# Reshaping a minibinder against PhoU

The starting design is a 66-residue minibinder with two helices joined by a loop. Both lie against a helical surface of the target, the phosphate-specific transport system accessory protein PhoU from Caldicellulosiruptor.

Target sequence: MIRSTFLRELKEINFEVYKIASLALEAIEKAMEAFIKQDVNLATEVIKNDTDIDNMIEELEKKCTIVIATQQPMASDLRLLIAATRIANDIERIADHASDISKLVLKLEGQQLADISSEIPYMSELAKMMFKDVMEAYMLSDIEMAKKVKAMDNKVDQMFRFLLENIEKTIKEKPDFTSQCVLLILIVKYIERIADHATNIAEWIVYKLTGLLKHEWEWSDTTSETNSQEDKKMNENGEEKNVGQT

Starting design: MAKENIEVVKRQLERNLKMLQMALEPVRTHKPETAEEAEAFLRAEMKRDVARAERLIAYFEREAAQ

Modelled complex:
């Protein structure tokens, strides 16, 4: 009876988390549309709408606090609320980065973008793919999709390094683009941060479903597999080695 | 709230497909030597977006029936 009330409240919290995530995804999409079209009105809209997302997250956190205070959930039930609040925080950071990209689009106003800028939308689609997949994994409790999202970060990291190297080359070959290229580097960095926050969400999904933090489940994976190429330690003693993914 | 999230999923799919089409245009016009790989990736993502929307709508429909 008390648990059925808790599960209903948790379901409403999870539905609201997904709704906020969809608004954050919309903010990323509008920021990138504004970048592609150099549309300062759309960039301004993204910046203004970030307050609405912040407010929704504050209301969600209040609801989580009230549920904890009134229903005193234990163990795995408390873990579900902790994960929801942590995931909401990562979503808020993602929305903030969409706003930050939009602010940089305003600074690019009137400029013809360097040729390397045509690759930036592709990197943003990689980061968005990670975010979409991780939010589906959250709603459907799909631990394997959450683990695959962490693996996709390697592609974003590769694209990040590729873009930085070619922007540096552009500065050397066309020094008149230096000011623009600094802004492009910042945009690329914010996209990389969006991908990083998607991997954080994936880690909270694993914690939600297993009770294990990143260092614990990466160690467990390694020790149980005969085909693993990597070693993993149980990090209850404060030391962690990076591990492969299955 | 489940019905509201079904509409969220539908609107998200519409925006996603529009944005993927927009992302393809700069790749096709400015970087032809990498265009085939980028185009294949973006078109695969369109298929994944449709499948994801179908799975999420089915999920929210089941939750609404309870």
């Amino acid at each position: 009876m008390i648990r059925s009330t808790f599960l209903r409240e948790l379901k409403e919290i999870n539905f609201e988390v997904y709704k906020i995530a969809s608004l954050a995804l919309e903010a990323i999409e509008k920021a990138m549309e504004a970048f592609i079209k150099q549309d300062v009105n759309l960039a301004t809209e993204v910046i203004k709408n970030d307050t609405d997302i912040d407010n929704m997250i504050e209301e969600l956190e209040k609801k989580c606090t009230i549920v904890i205070a009134t229903q005193q959930p234990m163990a795995s039930d408390l873990r579900l609320l902790i994960a929801a609040t942590r995931i909401a925080n990562d979503i808020e950071r993602i929305a903030d980065h969409a706003s930050d990209i939009s602010k940089l689009v305003l600074k690019l106003e009137g400029q013809q973008l360097a040729d390397i800028s045509s690759e930036i939308p592709y990197m943003s689609e990689l980061a968005k793919m990670m975010f979409k997949d991780v939010m589906e994994a959250y709603m459907l409790s799909d631990i394997e999709m959450a683990k695959k999202v962490k693996a996709m970060d390697n592609k974003v990291d590769q694209m990040f390094r590729f873009l930085l190297e070619n922007i540096e080359k552009t500065i050397k070959e066309k020094p008149d683009f230096t000011s623009q290229c600094v802004l492009l580097i910042l945009i690329v960095k914010y996209i990389e941060r969006i991908a990083d926050h998607a991997t954080n969400i994936a880690e909270w999904i694993v914690y939600k479903l297993t009770g294990l933090l990143k260092h614990e489940w990466e160690w467990s994976d390694t020790t149980s597999e005969t085909n693993s190429q990597e070693d993993k330690k149980m990090n209850e003693n404060g030391e962690e080695k990076n591990v492969g993914q299955t | 709230m489940a019905k509201e999230n079904i509409e969220v999923v539908k609107r998200q799919l519409e925006r996603n497909l529009k944005m993927l089409q927009m992302a393809l245009e700069p790749v096709r016009t400015h970087k032809p030597e990498t265009a085939e790989e980028a185009e294949a990736f973006l078109r695969a993502e369109m298929k994944r977006d449709v499948a994801r929307a179908e799975r999420l709508i089915a999920y929210f429909e089941r939750e609404a029936a309870q």

The binder's first helix runs along target F15, Y18, E29 and E33, while its second crosses target Y122, M129, K132 and E136 and returns to F15. All structures here are computed rather than measured, as is every verdict on whether binding strengthens, weakens or holds. Each design is built on the best one so far, called the template, and compared with it.

## A23S

What happens when A23, in the binder's first helix, gains a hydroxyl?

Prediction: A23S is expected to hurt badly. The alanine rests against target E125, while the serine design has no reliable placement. The contacts do not explain so large a loss, and the template stands.

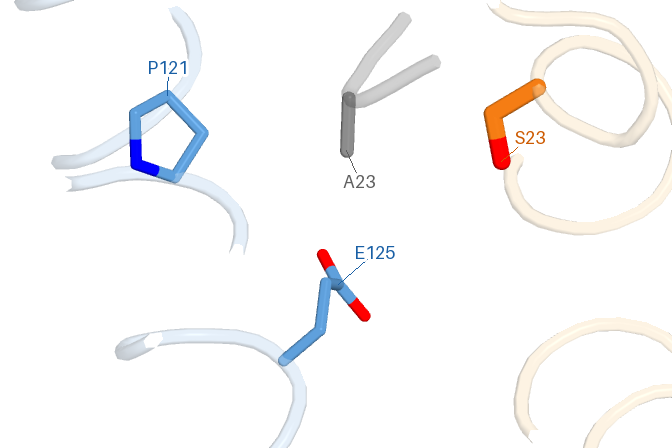
A23S overlaid on the template's pose, with the old side chain gray, the new one orange and target P121 and E125 blue. Each close-up shows one of several predicted models, with close polar atoms joined by dashes; only those that persist from model to model count as bonds in the text.

## A2T+A38L

How do larger side chains fare in place of two binder alanines?

Prediction: A2T+A38L is computed to be strongly unfavorable and is dropped. Binder A2 touches target F15, while binder A38, in the second helix, has no steady partner. Added bulk may crowd either site, but no dependable pose shows where.

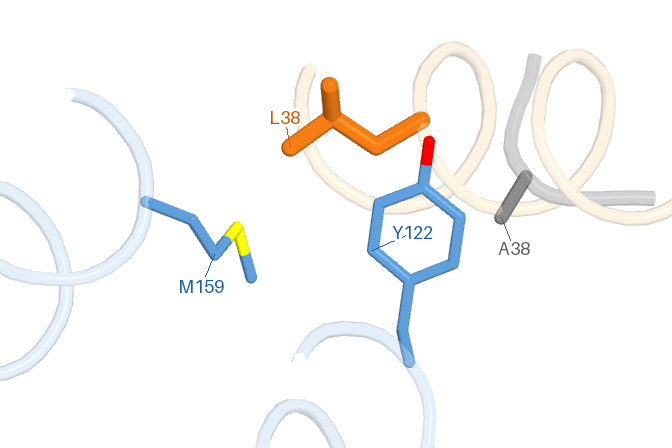
A38L overlaid on the template's pose near target Y122 and M159.

## M19S

What if the binder's M19 shrinks to serine?

Prediction: M19S is expected to hurt greatly, so methionine stays. It reaches from the first helix to lie against target E29 and E33. Serine is probably too short to cover the carbon stems of those glutamates, though its placement is uncertain.

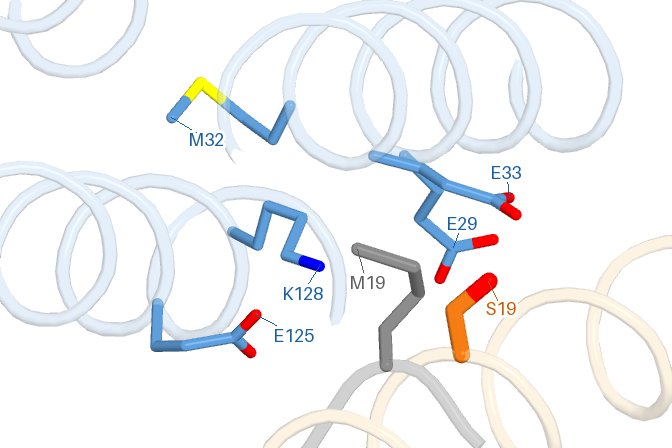
M19S on the template's pose, with target E29, M32, E33, E125 and K128.

## Q12F+Y59G

Suppose the binder's first helix gains a ring and its second loses one?

Prediction: Q12F+Y59G is computed to be far less favorable than the template. Binder Q12 hydrogen-bonds to target Y18 and touches L25; binder Y59 covers target F15, M139 and L140. Phenylalanine cannot make that bond, and glycine offers no side chain and weakens helices. Either could explain why no clear pose emerges.

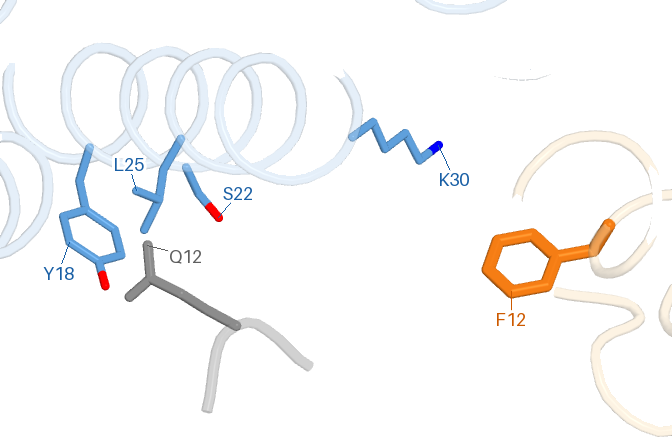
Q12F on the template's pose, with target Y18, S22, L25 and K30.

## K31E+E45Y

What follows from reversing a binder loop charge and putting tyrosine in the second helix?

Prediction: K31E+E45Y is expected to hurt severely and is set aside. Binder K31 grazes target S118 and E119, and binder E45 lies against target M129. The new pose is doubtful; glutamate might repel E119, or tyrosine might crowd M129.

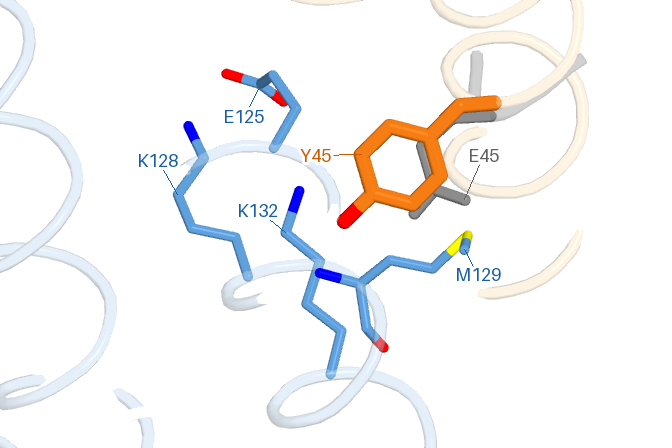
E45Y with target E125, K128, M129 and K132.

## M19N+E54K

How does asparagine at binder position 19 do alongside lysine at 54?

Prediction: Computed to be strongly unfavorable, M19N+E54K is discarded. It has no trustworthy pose. Binder E54 has no steady target contact, whereas M19 covers target E29 and E33. As with serine, a short polar residue may be a poor substitute, although the charge reversal could contribute.

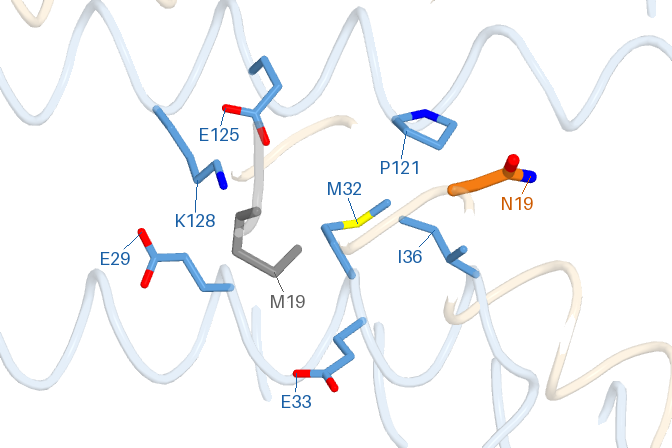
M19N on the template's pose, with target residues including E29, M32, E33 and I36.

## N5V+R52T

What if each binder helix receives a short, branched side chain?

Prediction: N5V+R52T is expected to hurt a great deal, leaving the template unchanged. Binder N5 hydrogen-bonds to the backbone of target F15. Binder R52, though near the like charge of target K132, forms salt bridges with D133 and E136. Neither replacement can reproduce those bonds, which may be why the design finds no settled position.

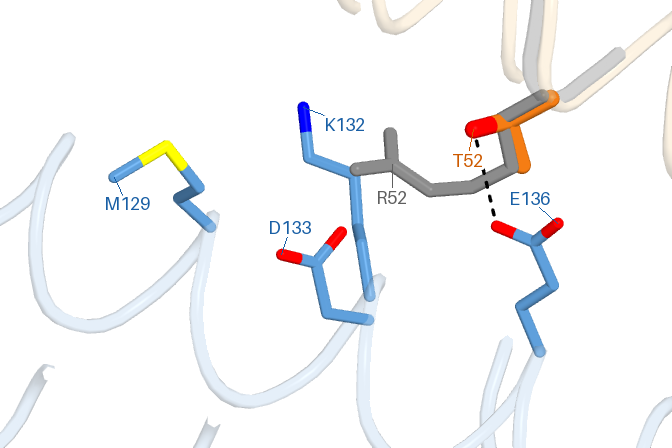
R52T with target M129, K132, D133 and E136.

## M1G+Y59F

What comes of removing the binder's first side chain and the hydroxyl of its Y59?

Prediction: M1G+Y59F is computed to be favorable and becomes the template. Binder M1 lies against target E12, F15 and E16, whereas glycine only brushes F15. Binder F59 keeps the tyrosine's contacts with target F15, M139 and L140. A plain ring may suit that nonpolar patch, but neither replacement is tested alone.

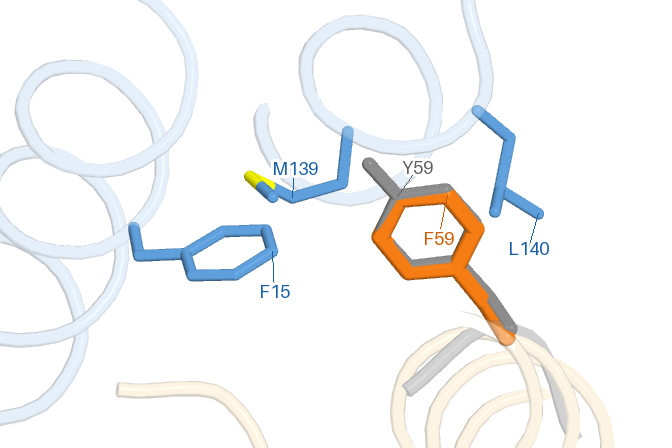
Y59F with target F15, M139 and L140.

## R55Y

How does tyrosine compare with arginine at binder position 55?

Prediction: R55Y is expected to hurt sharply, and arginine remains. From the second helix it forms a salt bridge with target E136. The tyrosine design cannot be placed reliably, plausibly because a neutral ring loses that attraction.

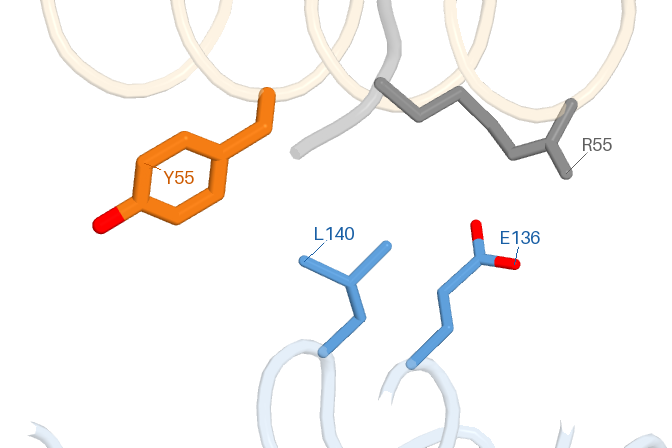
R55Y on the template's pose, with target E136 and L140.

## K31R+E63Y

What if the binder's loop takes arginine while its second helix trades an acid for tyrosine?

Prediction: K31R+E63Y is computed to be highly unfavorable and is not kept. In this template, binder K31 forms a salt bridge with target E119; binder E63 forms one with target K11 and touches F15. Arginine preserves its site's charge while tyrosine does not, but without a credible pose or separate designs, the cause stays open.

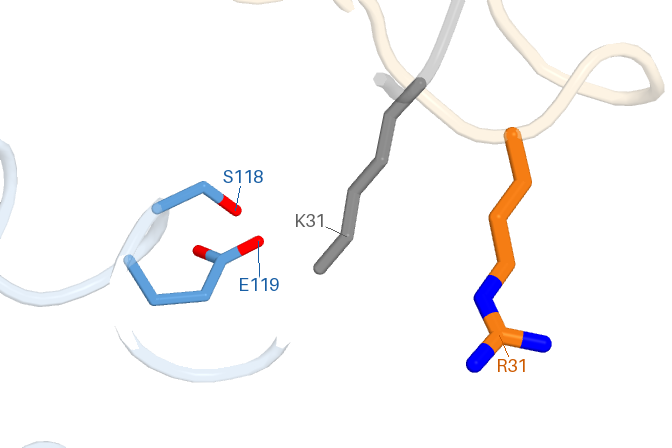
K31R on the template's pose, with target S118 and E119.

## R48V+E63R

Suppose the binder's second helix loses arginine at 48 and gains it at 63?

Prediction: R48V+E63R is expected to hurt heavily, so the template holds. Binder R48 only skims target M129 and D133, while binder E63 pairs with target K11. Arginine could turn that attraction into repulsion, and valine could weaken the helix. The resulting pose is uncertain.

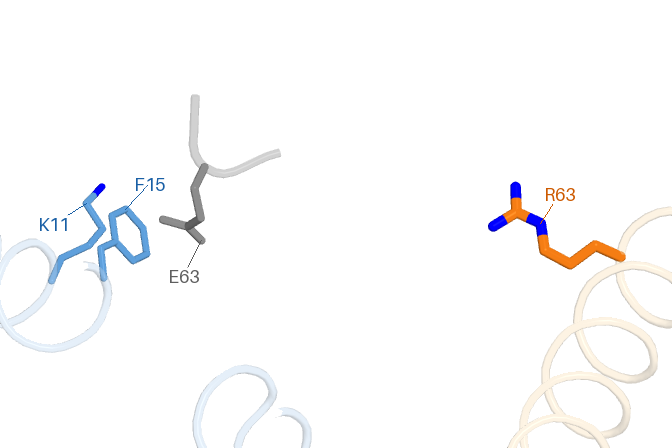
E63R on the template's pose, with target K11 and F15.

## N16S

What does a smaller polar residue do midway along the binder's first helix?

Prediction: N16S is expected to help and is carried forward. Asparagine sits loosely by target L25, E29 and K132; serine hydrogen-bonds to E29 and K132. Its compact hydroxyl seems to fit between these charged groups better than the amide. Elsewhere, binder R48 settles against target M129, and binder R15 loses its packing against target E26.

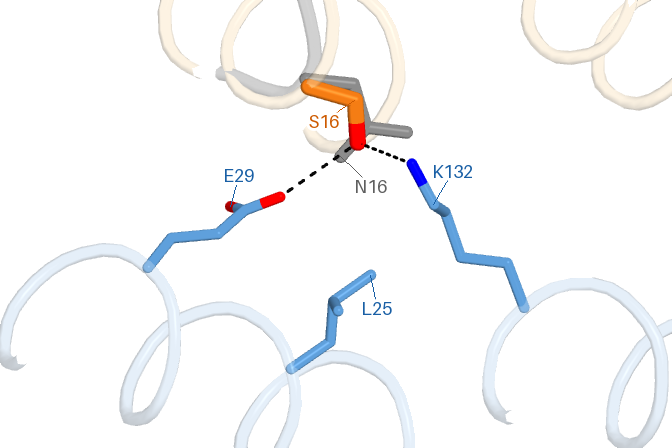
N16S with target L25, E29 and K132.

## F59Q+F60A

What happens when neighboring binder phenylalanines become glutamine and alanine?

Prediction: F59Q+F60A is computed to be very unfavorable, and both rings stay. Together they cover target F15, Y18, M139 and L140. A polar amide and a methyl group would probably bury much less of this patch, and no convincing pose is found.

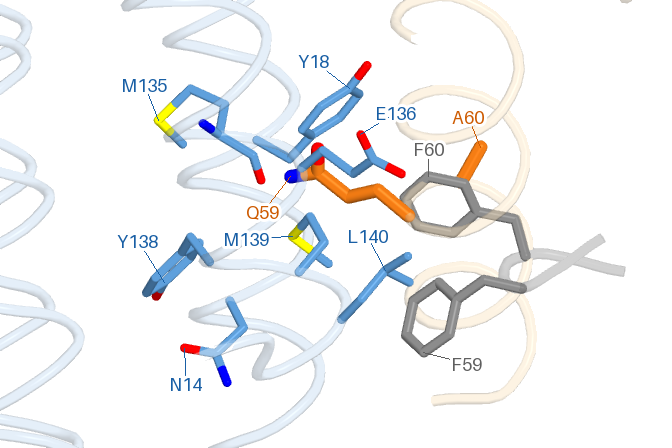
F59Q+F60A on the template's pose, with target residues including Y18, M139 and L140.

## R15Y+S16W

How does the binder's first helix respond to adjacent aromatic replacements?

Prediction: R15Y+S16W is expected to hurt badly and goes no further. In the template, binder R15 touches target K30 and forms salt bridges with E29 and E33, while binder S16 hydrogen-bonds to target E29 and K132. The new placement is unreliable, but large neutral rings would likely disrupt this polar network.

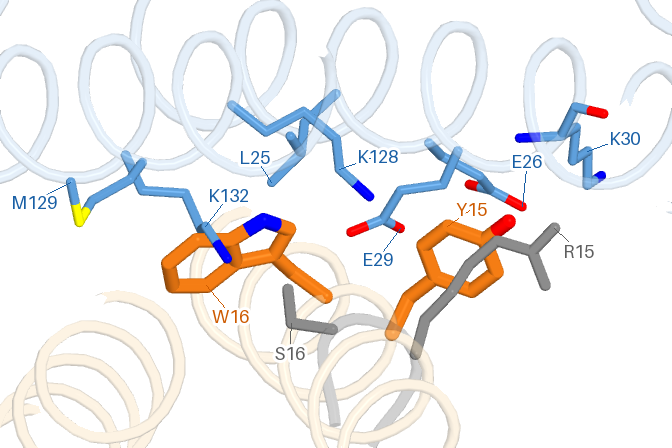
R15Y+S16W on the template's pose, with target residues including E29, K30 and K132.

## E33P

What does proline do at position 33 of the binder's loop?

Prediction: E33P is computed to be favorable and joins the template. Neither side chain has a steady target contact here. Yet binder P32 now rests on target E119, binder T34 hydrogen-bonds to that glutamate, and binder E37 gains a salt bridge with target K155. Binder A23 and R48 lose their packing against target E125 and M129, respectively. Proline may stiffen the loop into a useful shape; removing a negative charge could also matter.

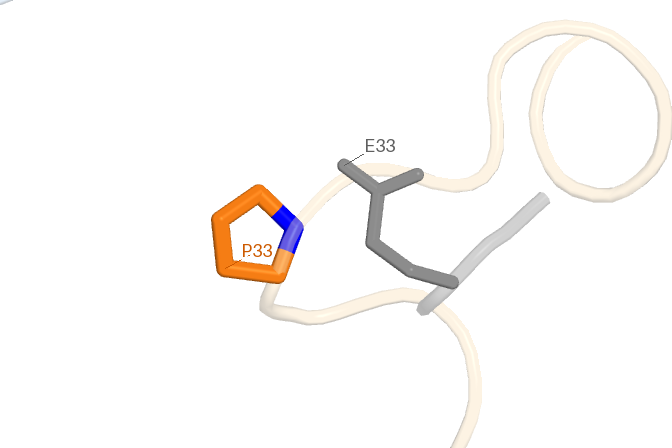
E33P with the old binder laid onto the new pose and no target residue close enough to draw.

## T34K+Q66Y

What if the binder's loop gains a lysine and its tail a tyrosine?

Prediction: T34K+Q66Y is computed to be about neutral, so the template is retained. Binder T34 hydrogen-bonds to target E119; lysine makes a backbone hydrogen bond there and reaches target M159 and F162. Tyrosine gives up the tail's faint touch on target K11. Binder E37 gains a hydrogen bond to target Y122, but binder R52 loses its salt bridge with target E136. Gains and losses may cancel.

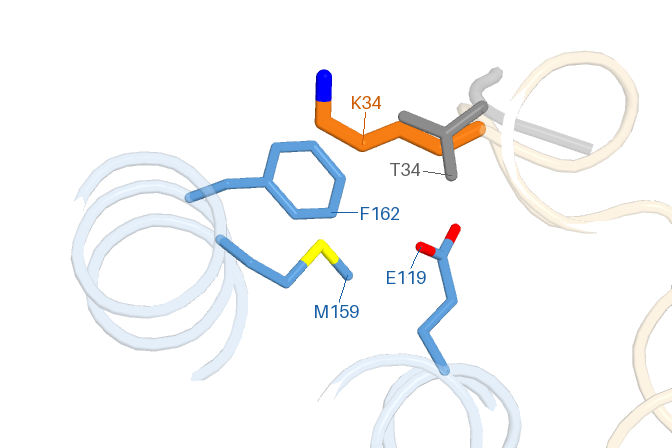
T34K with target E119, M159 and F162.

## A23S+P26V

How does serine at binder position 23 fare with valine a helical turn away?

Prediction: A23S+P26V is expected to help and is adopted. Binder A23 rests on target P121 in this template, whereas serine touches and hydrogen-bonds to target E125. Binder P26 contacts target S118; valine adds I36 and P121, and may make the helix more regular. Binder T34 also gains a backbone hydrogen bond to target E119 and packing against E119 and Y122. Since A23S alone is computed to be strongly unfavorable in the starting design, its effect may depend on valine or the intervening replacements.

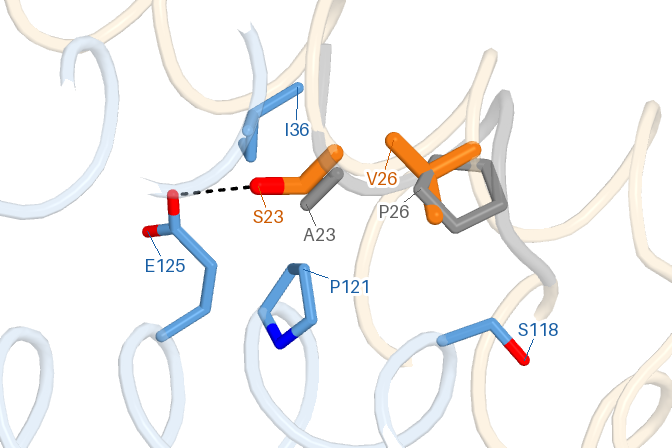
A23S+P26V with target I36, S118, P121 and E125.

## M1G+N16S+A23S+P26V+E33P+Y59F

The best design carries these six replacements. It is computed to be far more favorable than the start, with a confidently modelled interface.

Final design: GAKENIEVVKRQLERSLKMLQMSLEVVRTHKPPTAEEAEAFLRAEMKRDVARAERLIAFFEREAAQ

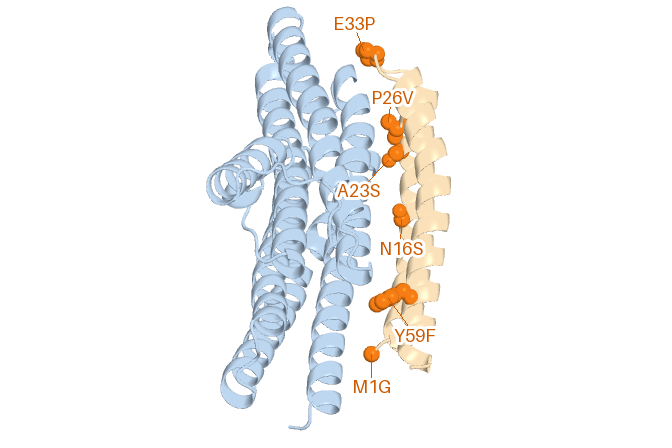
The final complex, with the target pale blue, the binder pale orange and side chains that differ from the start as orange spheres.

What, then, does PhoU want from a binder? The predictions favor nonpolar rings at binder positions 59 and 60 over target F15, Y18, M139 and L140. They also favor a long methionine at binder 19, against target E29, M32 and E33, and a loop with proline at binder 33, whose neighbors engage target E119.

Between the ends, the preferred chemistry is largely polar: a small serine at binder 16 near target K132, and arginine at binder 55 facing target E136. Serine at binder 23, bonded to target E125, is favored in company with valine at binder 26. The best design also retains hydrogen bonds from binder N5 and Q12 and salt bridges from binder R15, R52 and E63, although these positions are only tested in pairs.

The predictions argue against shortening binder M19, stripping away the aromatic pair, crowding binder positions 15 and 16 with rings, or removing charges that have a partner on the target.